User: The target is a type II secretion system F family protein from Clostridium tertium.

Target sequence: MKKIKLIFNKSDFNSLSLLSGNMAMLHKEGISLLIMMDLLTELPLRKTYKESIRNIKNFIAEGKSLNDSFNEFNDLYPEFFVGMVSMGEKSTMIKLAFSNLQLKMF

Starting minibinder: DEARERTRRLFRELLEQLERVIEVLRDRGDASPEEIREALIRIIREFARRHPDNPNIQAFVEFLFYLLLDD

Folding the sequences together gives this model.
């Protein structure tokens, strides 16, 4: 069950970028985790990523940790993504790595 | 496990280094966006070279390049 996807295409990276950037922004604004999951499904994600977010919301609502919930979809979420989300350091590390606010100005 | 935690610490350290470099170059005021990007690419490449057998680090590096070089 611990199959790791070693190669991610641009569509995967686009979905991961949208998720990380929006999670960082919503976290900074103090949005609750369950509301955050609902809002993330509104993003233009690949179908598989969107479906996984719906399932992750349900796991969290059942009391599963964020780490374990994302790890149910480890073919979609590589370890660097799960690690950043699990550590809860979303304001600095996720903002720098995923949202890239400085690079968007250029 | 312990290998995962070590890898997560390496991710944190790289991101903190990148953030410091961005701050230094912005504070100088004369670094172009391309000079900043090139400095970040050099740091990321060196990081990847130091961990060639870690597929999680290699995936992270590819994602960072995607963010920096999209287009």
């Amino acid at each position: 069950m611990k199959k790791i996807k070693l190669i991610f295409n641009k569509s995967d990276f686009n979905s991961l970028s949208l998720l990380s950037g929006n999670m960082a922004m919503l976290h900074k604004e103090g949005i609750s985790l369950l509301i955050m999951m609902d809002l993330l499904t509104e993003l233009p994600l690949r179908k598989t990523y969107k479906e996984s977010i719906r399932n992750i919301k349900n796991f969290i609502a059942e009391g599963k940790s964020l780490n374990d919930s994302f790890n149910e979809f480890n073919d979609l979420y590589p370890e660097f993504f799960v690690g950043m989300v699990s550590m809860g350091e979303k304001s600095t590390m996720i903002k720098l790595a995923f949202s890239n606010l400085q690079l968007k100005m250029f | 496990d312990e290998a995962r935690e070590r890898t997560r610490r390496l991710f944190r350290e790289l991101l903190e280094q990148l953030e410091r470099v961005i701050e230094v170059l912005r504070d100088r005021g004369d670094a172009s966006p391309e000079e900043i990007r090139e400095a970040l690419i050099r740091i990321i490449r060196e990081f990847a070279r130091r961990h060639p057998d870690n597929p999680n680090i290699q995936a992270f590096v590819e994602f960072l390049f995607y963010l920096l070089l999209d287009d």

All structures and binding effects here are computed, not measured.

What does L67->E do in the binder's third helix?

Expert: Predicted binding is weaker. L67 rests against target F98, and with glutamate the binder has no reliable placement. A charge is probably a poor partner for that aromatic ring.

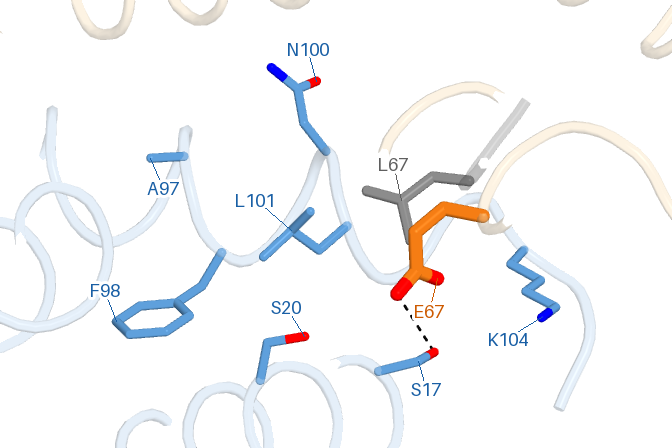
L67->E near target S17 and F98, with the old side chain gray, the new one orange and target residues blue. These views use one predicted model apiece and draw its polar contacts as dashes; the discussion ignores those that don't recur across predictions.

User: What about F11->M, in the first helix?

Expert: Predicted binding is about the same, so the baseline stands. F11 packs against target E79 and F80; methionine keeps F80 and trades E79 for M87. The binder shifts, gaining some packing elsewhere but losing its R8 hydrogen bond to target N67. These changes may offset each other.

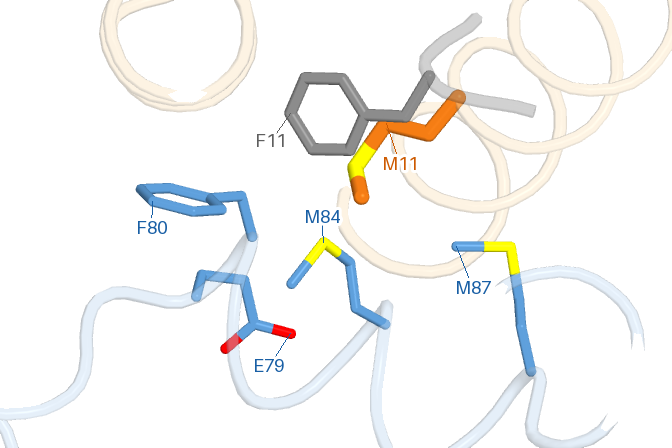
F11->M beside target E79, F80 and M87.

User: And F60->S, in the third helix?

Expert: This weakens predicted binding. F60 lies against target F80, and the serine variant finds no dependable pose. A small polar side chain likely cannot replace the ring's greasy surface.

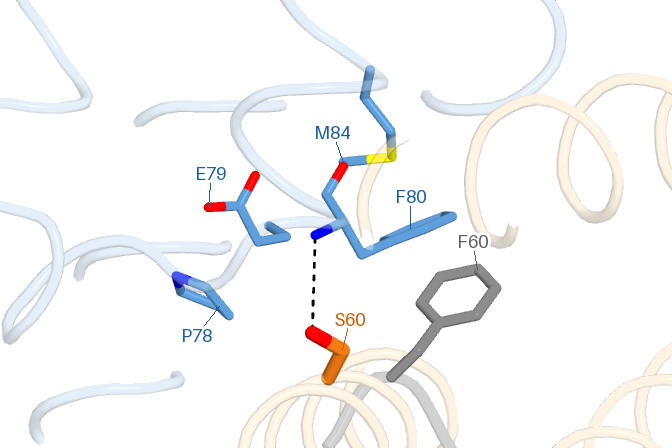
F60->S with target F80 and M84.

User: How does R26->I/L67->V fare?

Expert: Weaker binding is predicted. In the baseline, R26 only grazes target Q102, while L67 meets target F98. The variant's placement is uncertain. Valine may be too short for that contact, but either substitution could be responsible.

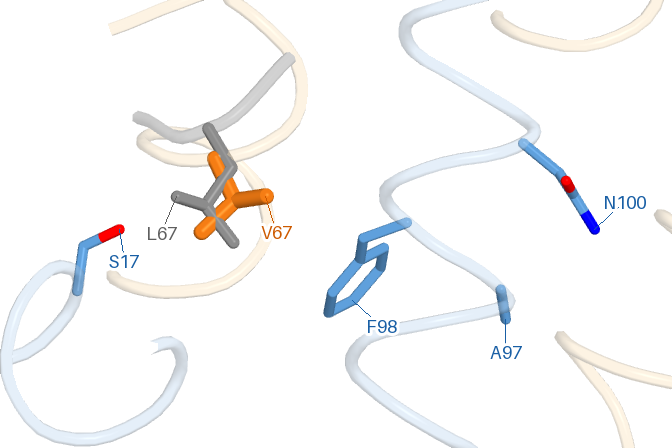
L67->V near target S17 and F98.

User: What happens with L15->Y/E62->L?

Expert: The pair binds more weakly in the prediction, with no clear docking arrangement. L15 sits at the edge of target M93, L96 and A97, and E62 packs against target F13. Tyrosine might crowd the first site, though its effect cannot be separated from the leucine's.

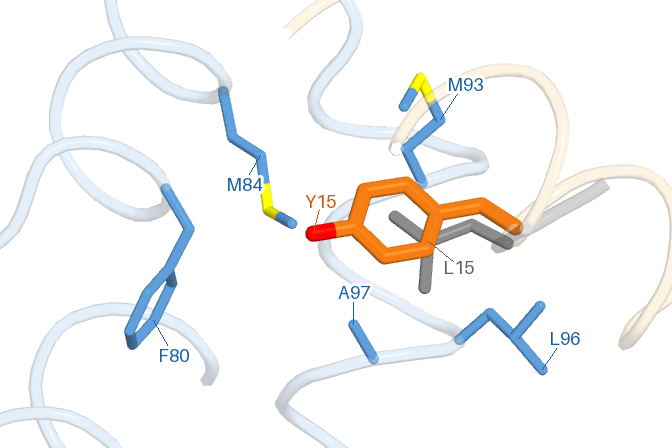
L15->Y near target M93, L96 and A97, with the variant laid onto the earlier design's pose.

User: And L15->S/N56->Y?

Expert: Predicted binding comes out weaker. Serine removes the leucine's nonpolar bulk, while tyrosine puts a large ring where N56 meets target E79. No trustworthy pose emerges to show which matters more.

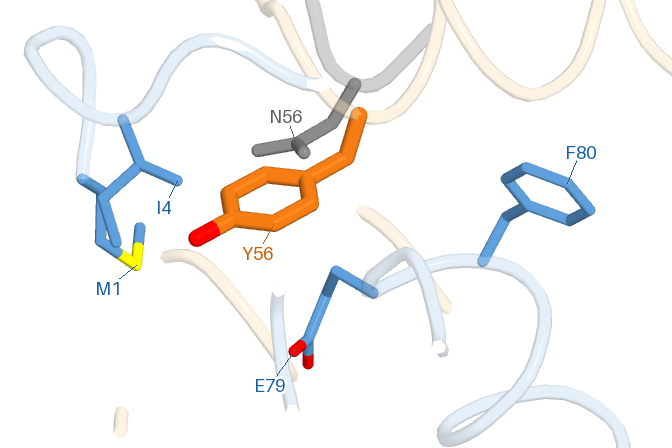
N56->Y beside target E79 and F80.

User: What does A59->E do in the third helix?

Expert: Predicted binding is stronger, and this becomes the baseline. Alanine only brushes target F13 and F80. Glutamate packs against target L6, F8 and F80 and hydrogen-bonds to the backbone of target I7. The binder shifts, with its E62 taking over from its P55 against target L6. The longer side chain plausibly fills space that alanine leaves empty.

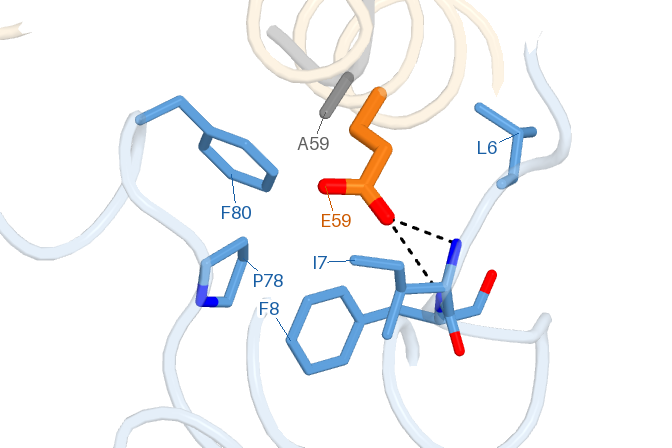
A59->E among target L6, I7, F8 and F80.

User: What about P33->R/Y66->F?

Expert: Together they strengthen predicted binding, and both are carried forward. P33, in the second helix, has no lasting contact in the baseline, whereas arginine lies against target K104 and hydrogen-bonds to its backbone. F66 keeps the tyrosine's packing on target F13 and N14 and adds K10. The pose moves, and binder E62 leaves target L6. Either substitution could supply the gain.

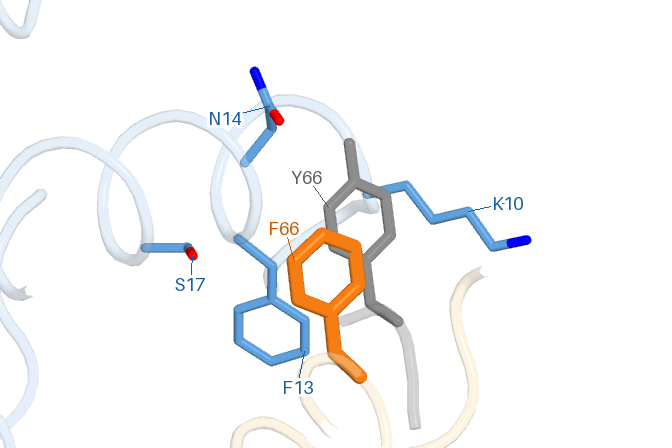
Y66->F with target K10, F13 and N14.

User: How does R37->A/F66->Y compare?

Expert: Predicted binding is weaker than the baseline's. Tyrosine hydrogen-bonds to target N14 but gives up target K10 as the binder shifts. R37 has no steady partner, and alanine merely skims target F106. Along with the previous round, this hints that phenylalanine suits position 66, although neither round isolates it.

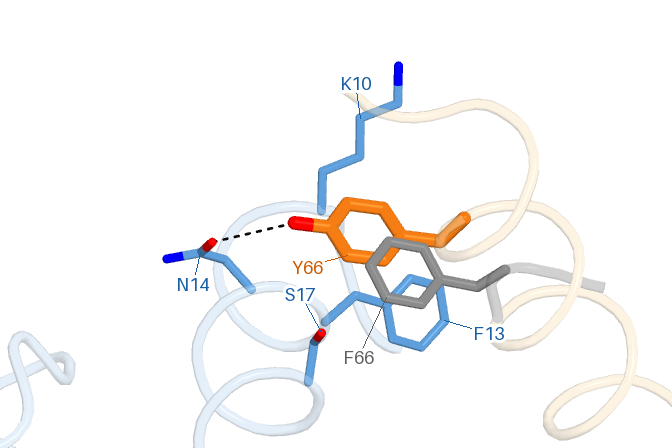
F66->Y with target K10, F13 and N14.

User: And R37->W/E59->N?

Expert: Binding is predicted to be much weaker. In the current baseline, E59 packs against target F8, P78 and F80; asparagine loses P78. Tryptophan hardly reaches target M105, and binder R4 gains a salt bridge to target E79. These modest changes do not explain so large a drop.

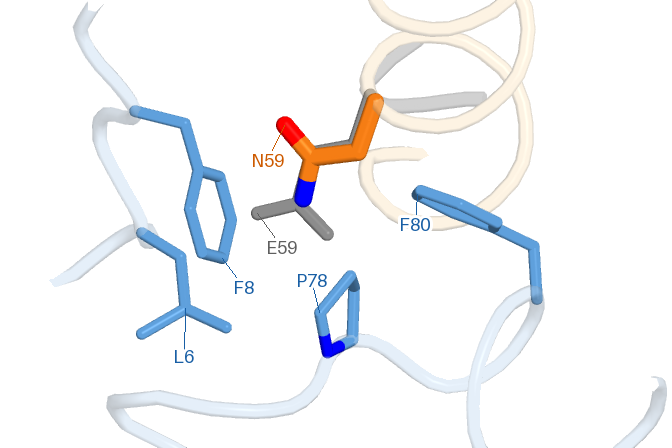
E59->N near target F8, P78 and F80.

User: What comes of R4->N/N56->R?

Expert: The result is weaker predicted binding. Both original residues pack against target E79. In the shifted pose, N4 nearly loses touch with it, while R56 keeps the packing but forms no salt bridge. Placing a positive charge near an acid does not guarantee pairing.

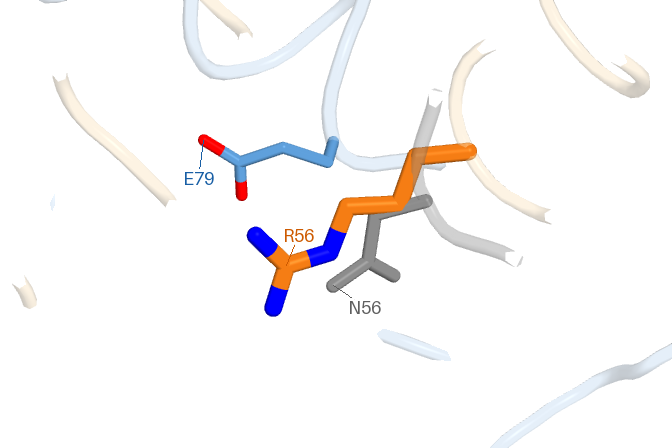
N56->R beside target E79.

User: What does L15->E do alone?

Expert: It makes predicted binding weaker. L15 has no persistent target contact in this baseline, and glutamate only grazes target M93 and I94. The cost may come from bringing a charge near nonpolar residues, or from disturbing the binder's own packing.

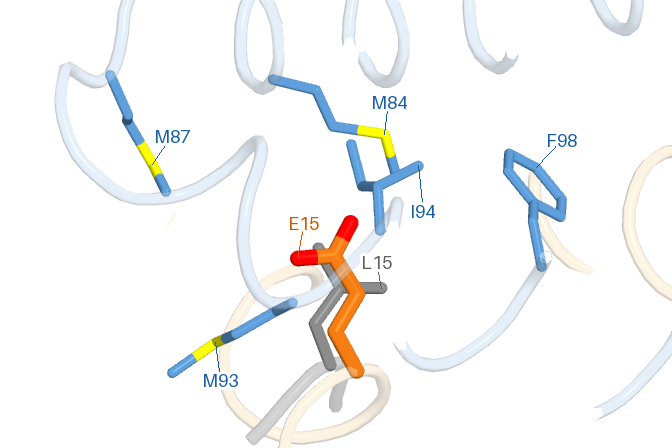
L15->E near target M93 and I94.

User: And E59->T?

Expert: Predicted binding is essentially unchanged, and the baseline keeps E59. Threonine packs against the same target residues, F8, P78 and F80, while a shift brings binder I22, R26 and I36 against target F106. A negative charge therefore seems dispensable at position 59, and packing may matter more.

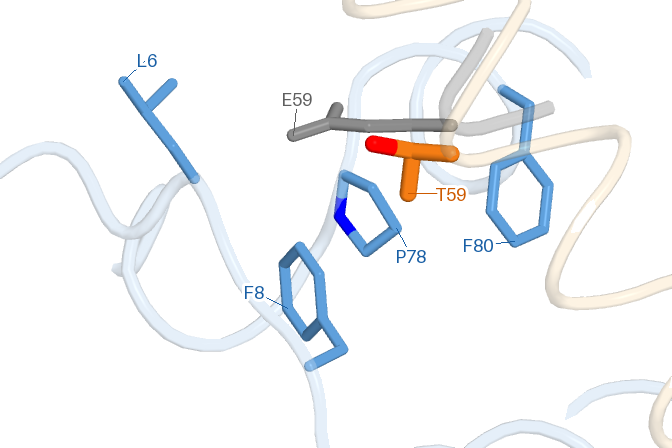
E59->T among target F8, P78 and F80.

User: What about R8->K/R33->I?

Expert: Far weaker binding is predicted, and the binder's position becomes uncertain. R8 forms a salt bridge with target E79, hydrogen-bonds to target N67 and packs on target G83. Lysine keeps the charge but lacks the branched tip that can serve several partners. Isoleucine's side chain cannot reproduce the R33 hydrogen bond to the target K104 backbone. Both losses may contribute.

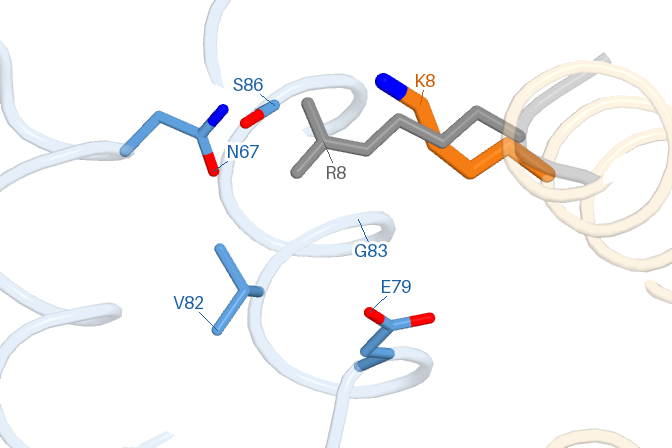
R8->K with target N67, E79 and G83.

User: How does F60->V/L68->M turn out?

Expert: Predicted binding is much weaker, with no convincing pose. F60 packs on target F80, whereas L68 has no stable contact in the baseline. Given the earlier serine result, losing the ring is the likelier cause, though methionine may share the blame.

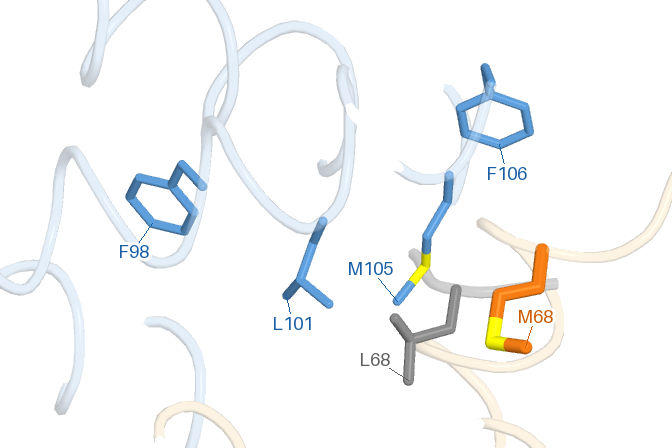
L68->M near target F98, L101, M105 and F106.

User: And R4->E/E16->K, both in the first helix?

Expert: These charge reversals leave predicted binding weaker. E4 still lies against target E79, but now two negative charges sit close together, and binder F11 loses its contact with that residue. Position 16 has no steady target partner either way, so repulsion at position 4 is a reasonable suspect.

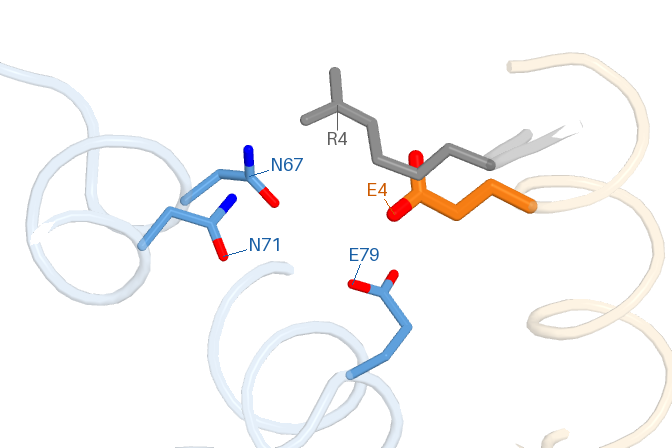
R4->E near target N67, N71 and E79.

User: What happens with L15->E/L18->V?

Expert: Predicted binding becomes far weaker, and no pose is well supported. Neither leucine touches the target consistently in the baseline. The drop exceeds that of L15->E alone, so valine appears to add harm, perhaps by loosening the binder's core or destabilizing its first helix.

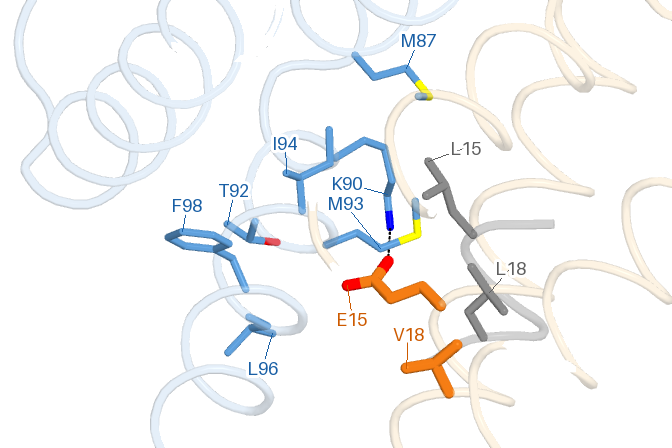
L15->E/L18->V near target M87, M93, I94 and L96.

User: What about F11->Y/D71->Q?

Expert: Predicted binding is much stronger, making this the new baseline. Tyrosine retains the ring's packing on target E79 and F80 and adds a hydrogen bond to E79. At the binder's tail, D71 has no regular partner, but glutamine packs against target K104. The pose shifts, bringing binder L67 onto target S17 and binder R4 off target E79. The hydroxyl is an appealing explanation, but the gain belongs to the pair.

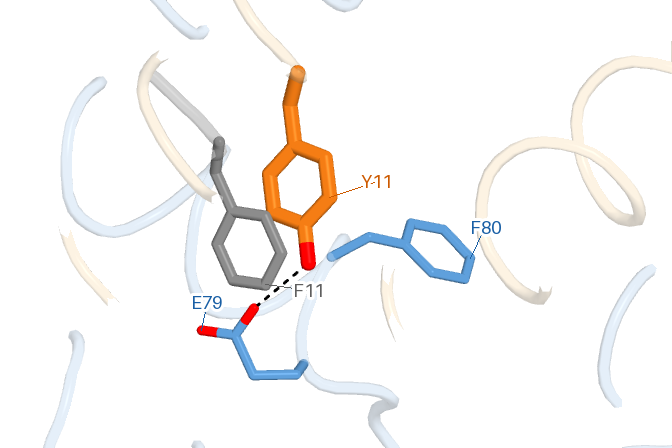
F11->Y beside target E79 and F80.

User: Which design is best overall, and what does this target want?

Expert: The best carries F11->Y/P33->R/A59->E/Y66->F/D71->Q. Its modelled interface is confident, and its predicted binding is much stronger than the starting design's.

Final sequence: DEARERTRRLYRELLEQLERVIEVLRDRGDASREEIREALIRIIREFARRHPDNPNIQEFVEFLFFLLLDQ

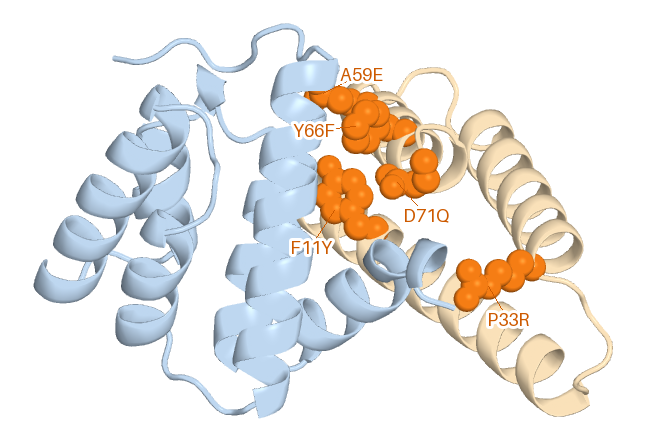
The final complex, with the target pale blue, the binder pale orange and side chains that differ from the start as orange spheres.

The predictions favor aromatic packing around target F80 and F13. Binder Y11, F60 and F63 surround F80, while F63 and F66 meet F13. Position 59 favors more than alanine against target F8 and F80, with glutamate and threonine serving about equally. Leucine is favored at binder position 15, which ends up against target M84 and L96, and at 67, which ends up against target S17.

Around target E79, the predictions favor hydrogen-bond donors: binder R8 pairs with its charge and also bonds to target N67, while Y11 offers a hydroxyl. At the target's C-terminal end, binder R33 now bonds to the F106 backbone and Q71 rests on K104. Binder D70 adds a salt bridge to target K10. Support for the individual choices of R8, Y11, R33, F66 and Q71 is tentative, since each enters or leaves alongside another substitution.

The clearest things to avoid are glutamate at binder positions 15 and 67 and serine in place of F60. Paired substitutions also caution against an acid facing target E79, replacing R8 or R33, and shortening L18, even though it makes no steady target contact.